Design review of a minibinder against a pyridoxamine 5'-phosphate oxidase domain

The target was a gammaproteobacterial protein containing a pyridoxamine 5'-phosphate oxidase N-terminal domain.

Target sequence: MRNFYSENQLRIQKLNGSERIAKQLEDTRLMIEFNDDVAQIVNSSLFFFIATSSGDRNLECSYKGGNEGFVRVMSDNELAFANYDGNGMYKTLGNIDENPEVALLFIQFNGDKRRIRINGRARISTDKEITQHFPKAESVIIVEAEFIFPNCPRHIHTMRFEENSIYSPTEGYTPPEPYWKSKPDLAPYVKKR

Starting design, a 63-residue minibinder: MSIDPDALPDNFEDAAEAMKAVGREIFELRRSGAGPERLAELRALYRKLRARALELDREERER

Computed backbone of the complex, before any changes:
């Protein structure tokens, strides 16, 4: 059964005198379902970070970006995101296929700064009722949230959003090929789309 | 599940612990493929316990 704090995390809290505030945060701030506020943050996000691990506990942290709508809350406890064409390494998908446990981090750097952590279990979806909402996605990943924790934004630097990536797919738009695919040492091995 | 949804805990600590226990049971049932009716009952109970815990937390701070 999954607990929010591990035994060793609890030990470190005690050593630092923070067990009471840590317990209060868990008891009053932790959620297991999306509310409207968190769902709006997820649905309007243009990027997030995902952490995965292999069966050997080798960690991977990946940036996932897209246009608004590439990541969406689909139910009270599930979100889905488009997994677009990448560099062919498939480290995130390979990890998810072996070990479904994931951690997501959503950050807003401007306006009403926000930070949302989600721990959960990921799976690759083939359900057309879901995948139809993610045109141009190579695959669709569903995350069943176990813990949702809105964090204090105190140390989030102020940044200004400038523009979306020209490589982000949208219905009716085919992004240009990235420059790295034309590099002489890589080009012979690039899969044609 | 032994928690009576019409007789919720009367202090913050007990309400928060009950809320977390129900949360863990929800997760176990989803992994086991439990029917949607049991899951809906537990989710409703969780929401009641969370609301109750937050209410009690505020009341105990205001004393």
């Amino acid at each position: 059964m999954r607990n929010f704090y591990s035994e060793n995390q609890l030990r470190i809290q005690k050593l630092n005198g923070s067990e009471r505030i840590a317990k209060q945060l868990e008891d009053t701030r932790l959620m297991i379902e999306f509310n409207d506020d968190v769902a709006q943050i997820v649905n309007s996000s243009l990027f997030f970070f995902i952490a995965t691990s292999s069966g050997d506990r080798n960690l991977e942290c990946s940036y996932k970006g897209g246009n608004e709508g590439f990541v969406r809350v689909m139910s009270d406890n599930e979100l889905a995101f488009a997994n677009y064409d990448g560099n062919g390494m498939y480290k995130t998908l390979g990890n998810i296929d072996e070990n479904p446990e994931v951690a997501l981090l959503f950050i807003q750097f401007n306006g009403d700064k926000r930070r949302i952590r989600i721990n959960g279990r990921a799976r690759i979806s083939t359900d057309k009722e879901i995948t139809q909402h993610f045109p141009k996605a190579e695959s669709v990943i569903i995350v069943e949230a176990e813990f949702i924790f809105p964090n204090c934004p105190r140390h989030i630097h102020t940044m200004r959003f400038e523009e979306n990536s020209i490589y982000s797919p949208t219905e009716g738009y085919t992004p240009p090929e990235p420059y790295w695919k034309s590099k002489p040492d890589l080009a012979p091995y690039v899969k044609k789309r | 599940m032994s928690i009576d949804p019409d007789a919720l805990p009367d202090n913050f600590e007990d309400a928060a612990e009950a809320m977390k226990a129900v949360g863990r049971e929800i997760f176990e049932l989803r992994r086991s493929g439990a029917g949607p009716e049991r899951l809906a009952e537990l989710r409703a109970l969780y929401r009641k316990l969370r609301a109750r815990a937050l209410e009690l937390d505020r009341e105990e701070r205001e004393r």

The target's site ran along a helix (Lys23 to Arg29) into a loop (Leu30 to Glu33). It also took in the N-terminus, loop residues Asp76 and Asn77, and strand residues Glu101, Arg121 and Glu144 to Phe147. The binder faced it with two helices. All structures and binding effects here, however plausible, were computed and never measured. Each mutant carried edits to the best binder so far, called the template.

Mutant 1. Arg30 to Asn and Arg31 to Gly changed the first helix. Arg30 had touched target Asn77 and formed a salt bridge with Glu144, while Arg31 lay against the like-charged target Arg121. Benchmarked against the template, the mutant ranked lower for predicted binding. Asn30 hydrogen-bonded to target Glu144, Gly31 hardly reached the target, and binder Arg43 shifted from target Asp76 to Asn77. Lost charge pairing may have contributed, as may glycine's poor fit in helices.

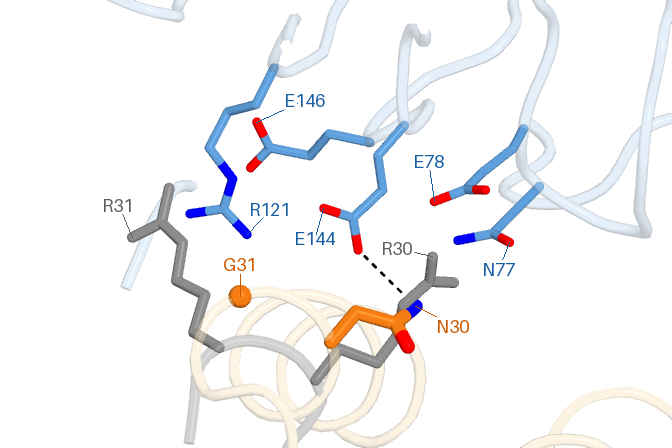
Arg30 to Asn and Arg31 to Gly near target Asn77, Arg121 and Glu144, with old side chains gray, new ones orange and target residues blue. Dashes in these pictures mark polar contacts in a single prediction; some don't hold up in repeat predictions, and the text doesn't count them.

Mutant 2. Arg50 to Ile replaced a second-helix residue that hydrogen-bonded to the backbone of target Thr28. The edit made predicted binding much weaker. No reliable pose emerged, probably because isoleucine's short, nonpolar side chain cannot donate that bond.

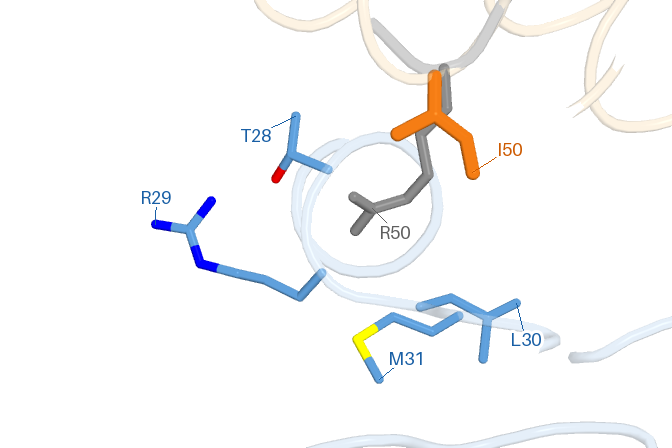
Arg50 to Ile, laid onto the template's pose, beside target Thr28 to Met31.

Mutant 3. Tyr46 to Thr changed a second-helix residue that rested on target Ile32. Binding-wise, the mutant was predicted to be severely impaired. Its placement became uncertain, suggesting that threonine was too small to cover this hydrophobic loop residue.

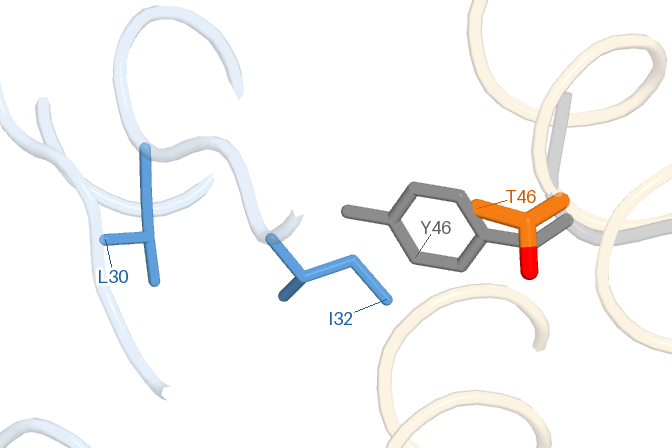
Tyr46 to Thr, laid onto the template's pose, near target Leu30 and Ile32.

Mutant 4. Arg31 to His was paired with Leu54 to Ile. The old residues had leaned on target Arg121 and Thr28, respectively. As a variant of the template, this was a weaker predicted binder. His31 hydrogen-bonded to target Glu144, but Ile54 made no lasting contact. Isoleucine branches closer to the backbone and may have lacked leucine's reach, though either edit could have been responsible.

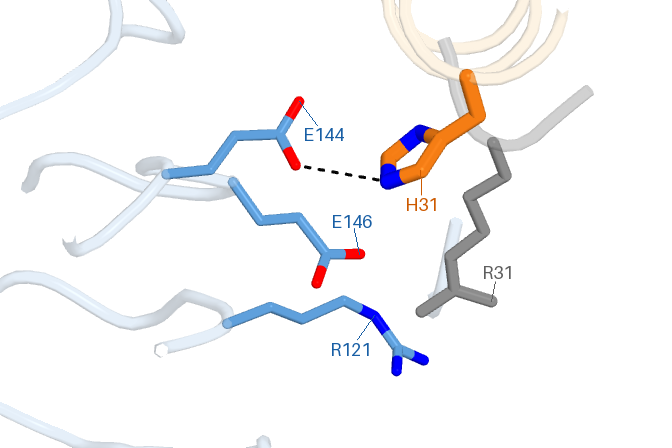
Arg31 to His near target Arg121, Glu144 and Glu146.

Mutant 5. Phe12 to Leu, Arg50 to Leu and Asp57 to Asn came together. Phe12 had covered target Asp27 and Thr28, while Arg50 and Asp57 hydrogen-bonded to the target's Thr28 backbone and Gln24, respectively. Against the template, the mutant ranked far lower for predicted binding. It could not be placed with confidence. Given mutant 2, losing Arg50 may have been enough.

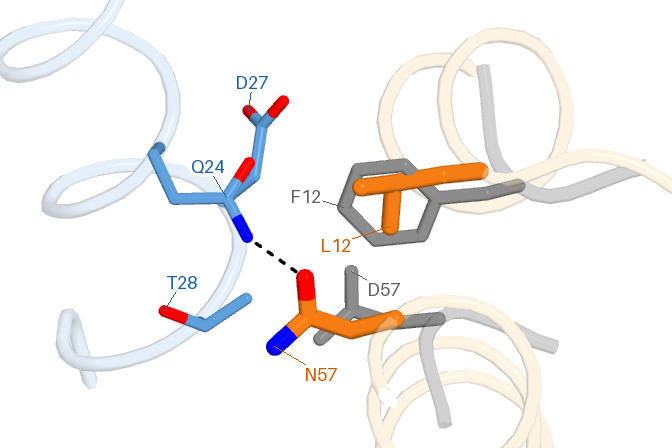
Asp57 to Asn and Phe12 to Leu near target Gln24, Asp27 and Thr28.

Mutant 6. Gly23 to Ile changed a first-helix position that only grazed target Ile32. The edit made predicted binding stronger and was carried forward. Ile23 nestled against target Ile32, binder Phe27 gained contact with target Ile32 and Phe147, and binder Arg30 hydrogen-bonded to the target's Ala145 backbone. The new side chain probably filled a hydrophobic gap and settled the helix against the target.

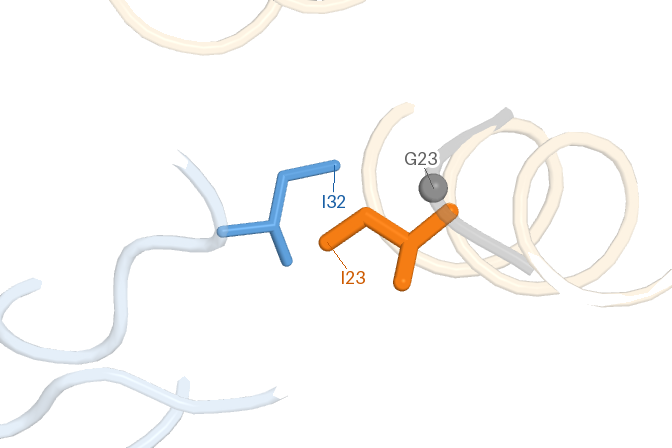
Gly23 to Ile beside target Ile32.

Mutant 7. The edits were Met19 to Arg, Tyr46 to Leu and Asp57 to Tyr. Met19 had brushed target Asp27, and Asp57 bonded to target Gln24. In this template, Tyr46 lay on target Ile32 and Glu33 and hydrogen-bonded to the Ile32 backbone. Predicted binding was badly impaired. There was no dependable pose to inspect, but leucine lacks both tyrosine's ring and its hydroxyl, making position 46 a likely contributor.

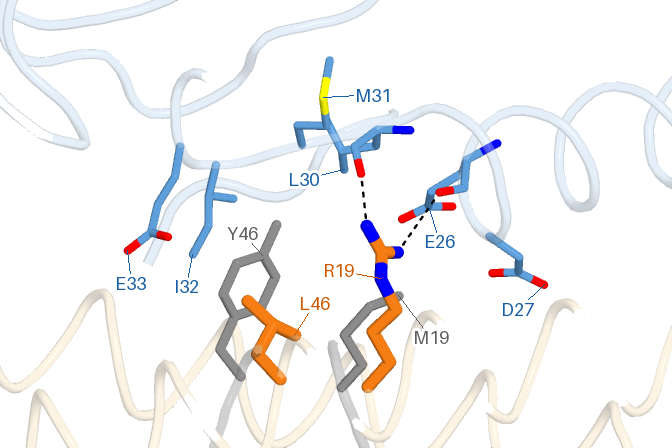
Tyr46 to Leu and Met19 to Arg near target Asp27, Ile32 and Glu33.

Mutant 8. Glu28 to Met, Arg31 to Glu and Tyr46 to Ile were combined. Glu28 had skimmed target Met1, and Tyr46 held the Ile32 loop. Arg31 now formed salt bridges with target Glu101 and Glu146, despite the nearby Arg2 and Arg121. The mutant was expected to be a far weaker binder than the template. Its pose was unresolved. Glu31 may have repelled the target's glutamates, compounding the loss of tyrosine.

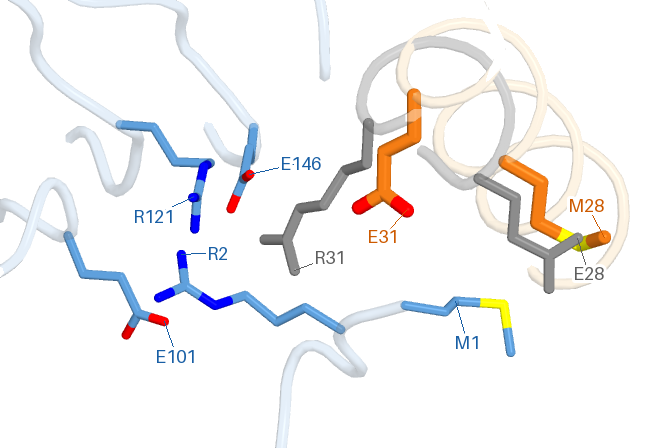
Arg31 to Glu and Glu28 to Met near target Met1, Glu101, Arg121 and Glu146.

Mutant 9. Arg31 to Gly accompanied Arg50 to Phe. Arg31 had paired with target Glu101 and Glu146, while Arg50 lay on target Met31 and hydrogen-bonded to the Thr28 and Leu30 backbone. The mutant ranked far below the template for predicted binding. Gly31 lost touch with the target, and binder Arg30 lost its backbone bond. Phe50 still met target Met31 but made no hydrogen bonds, suggesting that bulk alone could not replace arginine.

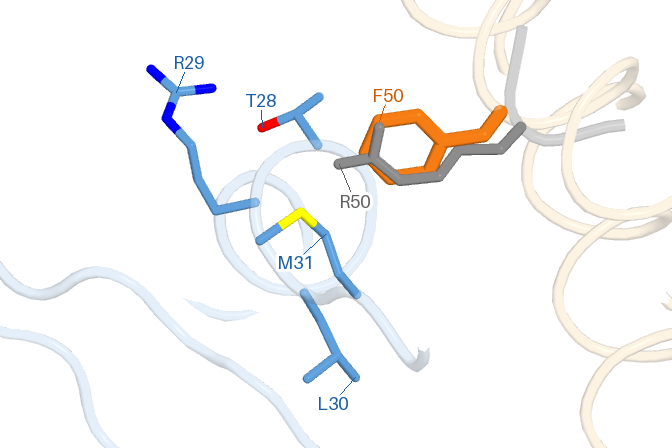
Arg50 to Phe beside target Thr28 to Met31.

Mutant 10. Phe27 to Leu and Arg30 to Lys changed the first helix. Phe27 had contacted target Ile32, Glu146 and Phe147, and Arg30 had engaged target Asn77, Glu144 and the Ala145 backbone. The pair strengthened predicted binding, and both entered the template. Leu27 stayed on target Glu146 and Phe147, Lys30 kept the salt bridge and backbone bond, and binder Met19 settled onto target Asp27. Slimmer side chains may have fitted better, but neither edit was tested alone.

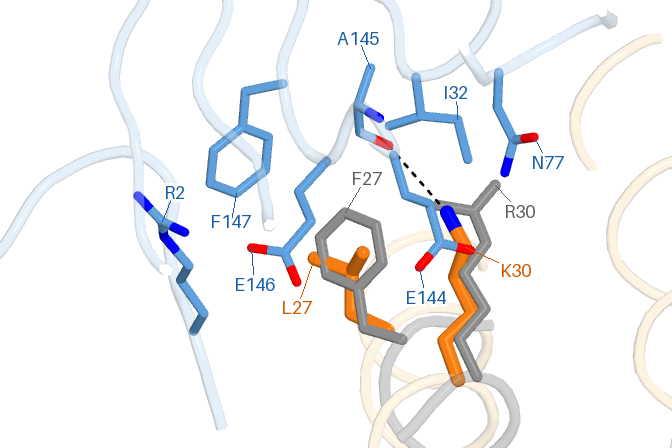
Arg30 to Lys and Phe27 to Leu near target Ile32 and Glu144 to Phe147.

Mutant 11. The edits were Lys20 to Ala, Ile23 to Asp and Tyr46 to Glu. Lys20 had touched target Glu26 and paired with Asp27, while Ile23 and Tyr46 both met target Ile32. Binding-wise, the prediction was much worse. No convincing complex formed, plausibly because a salt bridge was removed and carboxylates were placed against a hydrophobic residue next to acidic target Glu33.

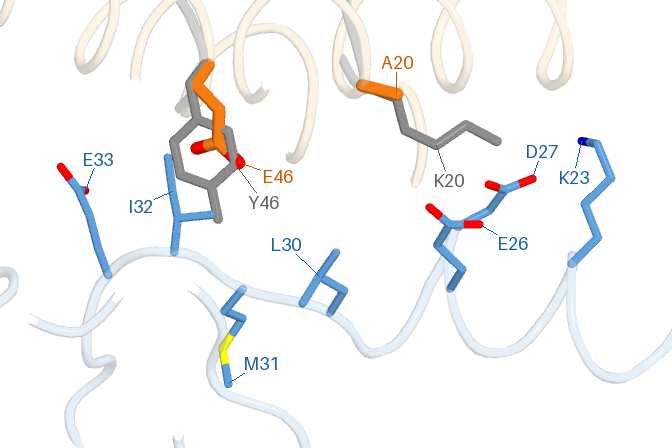
Tyr46 to Glu and Lys20 to Ala, laid onto the template's pose, near target Asp27, Ile32 and Glu33.

Mutant 12. Arg43 to Lys changed a second-helix residue salt-bridged to target Glu33 and Asp76. The mutant was predicted to bind about as well as the template, which was retained. Lys43 only brushed those acids and target Asn77. Keeping a positive charge may have sufficed, especially as binder Arg47 paired with the same acids.

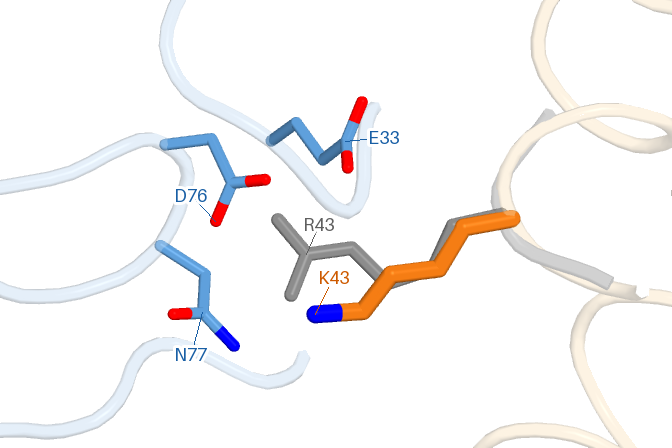
Arg43 to Lys near target Glu33, Asp76 and Asn77.

Mutant 13. Ile23 to Leu and Tyr46 to Phe altered residues that touched target Ile32, with Tyr46 also bonding to its backbone. Benchmarked against the template, the mutant ranked far lower for predicted binding. Although both edits were conservative, no trustworthy pose was found. The missing hydroxyl, leucine's different shape, or both may have been responsible.

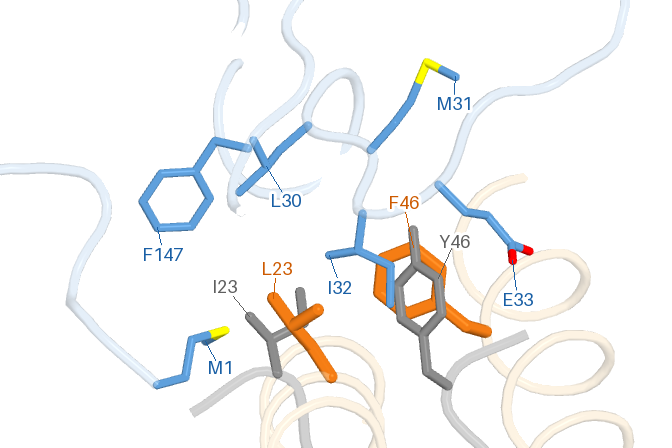
Tyr46 to Phe and Ile23 to Leu near target Leu30 to Glu33 and Phe147.

Mutant 14. Ile26 to Val, Glu28 to Ala and Lys30 to Arg were made together. Ile26 had rested on target Ile32, Glu28 had no steady partner, and Lys30 engaged target Glu144 and Ala145. These edits made predicted binding stronger, and all joined the template. Val26 stayed on target Ile32, Ala28 remained out of contact, and Arg30 touched target Asn77 without keeping lysine's bonds. The contacts did not explain the gain.

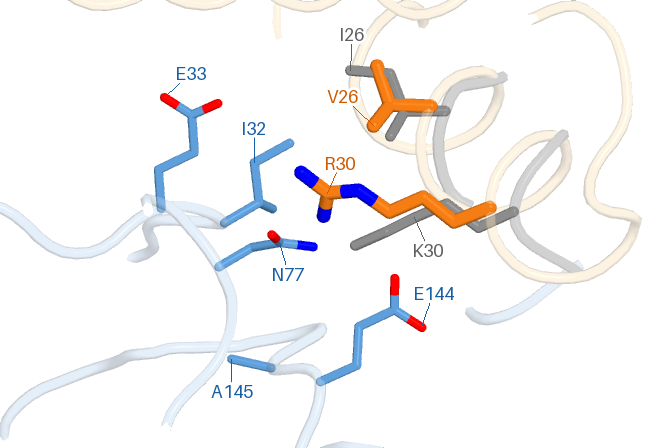
Lys30 to Arg and Ile26 to Val near target Ile32, Asn77, Glu144 and Ala145.

Mutant 15. Ile23 to Phe came with Asp57 to Gln. Ile23 had packed against target Ile32, and Asp57 hydrogen-bonded to target Gln24. Predicted binding was impaired. Phe23 reached target Leu30 as well as Ile32, but binder Tyr46 lost contact with target Glu33, and Gln57 only grazed target Gln24 and Thr28. Crowding by the ring or the lost hydrogen bond could account for this.

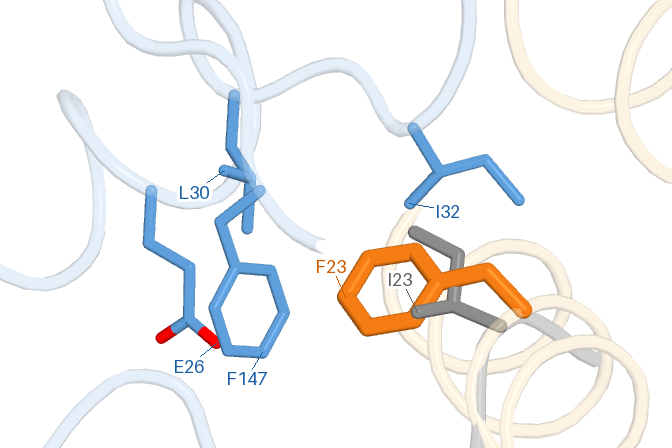
Ile23 to Phe near target Leu30, Ile32 and Phe147.

Mutant 16. The edits were Ile23 to Glu, Leu27 to Thr and Glu41 to Gln. Ile23 had met target Ile32, Leu27 lay on target Glu146 and Phe147, and Glu41 made no stable contact. This was a much weaker predicted binder than the template. Glu23 still touched target Ile32, Thr27 scarcely reached target Glu146, and Gln41 remained unengaged. Binder Glu13 also lost its salt bridge to target Lys23. Polar side chains probably suited this hydrophobic patch poorly.

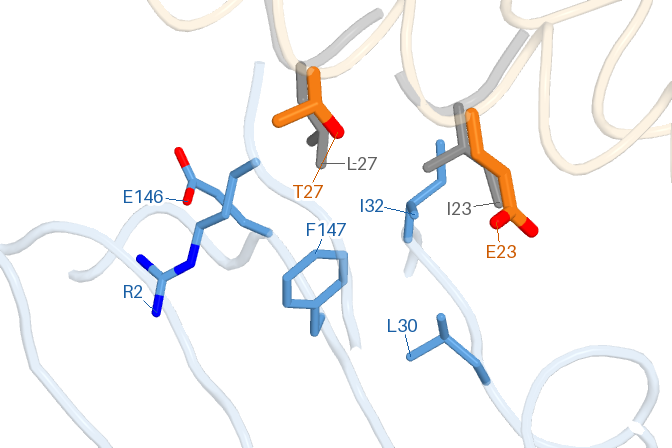
Leu27 to Thr and Ile23 to Glu near target Ile32, Glu146 and Phe147.

Mutant 17. Ile23 to Gly restored the starting residue at a position that contacted target Ile32. The mutant ranked below the template for predicted binding. Gly23 hardly met target Ile32, although binder Leu27 now reached it. Binder Tyr46 lost its backbone bond and its contact with target Glu33, and binder Arg50 left target Met31. Ile23 therefore seemed to support the second helix's contacts as well as its own.

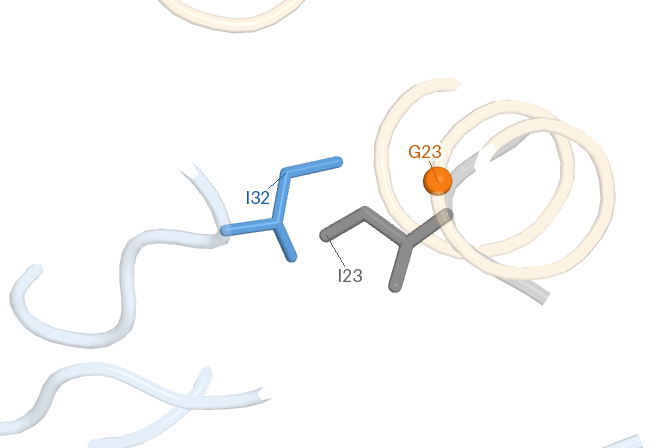
Ile23 to Gly next to target Ile32.

Mutant 14 was the best design overall, with a confidently modelled interface and far better predicted binding than the start. Its net edits were Gly23 to Ile, Ile26 to Val, Phe27 to Leu and Glu28 to Ala.

Final design: MSIDPDALPDNFEDAAEAMKAVIREVLALRRSGAGPERLAELRALYRKLRARALELDREERER

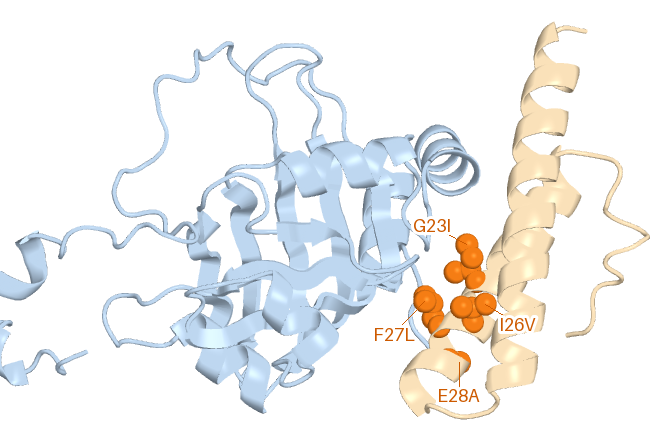
The final complex, with the target pale blue, the binder pale orange and side chains that differ from the start as orange spheres.

The predictions favored a binder that surrounded target Ile32 with hydrophobic side chains and hydrogen-bonded to the nearby backbone. Tyr46 and Arg50 supplied those bonds, and every mutant that replaced either fared far worse. Isoleucine at binder position 23 was the only edit to help in isolation. Val26 and Leu27 extended the nonpolar face toward target Phe147, though their individual merits were not established.

Around this core, the predictions favored positive residues at binder positions 30, 31 and 43, near the target's acidic groups, with arginine or lysine acceptable at 30 and 43. Phe12, Lys20, Leu54 and Asp57 along the target helix appeared worth keeping, although they were only changed in combination. The choices to avoid were nonpolar replacements for Arg50, substitutes for Tyr46 and glycine at 23, and probably also acidic or bulky residues at 23 and small polar ones at 27.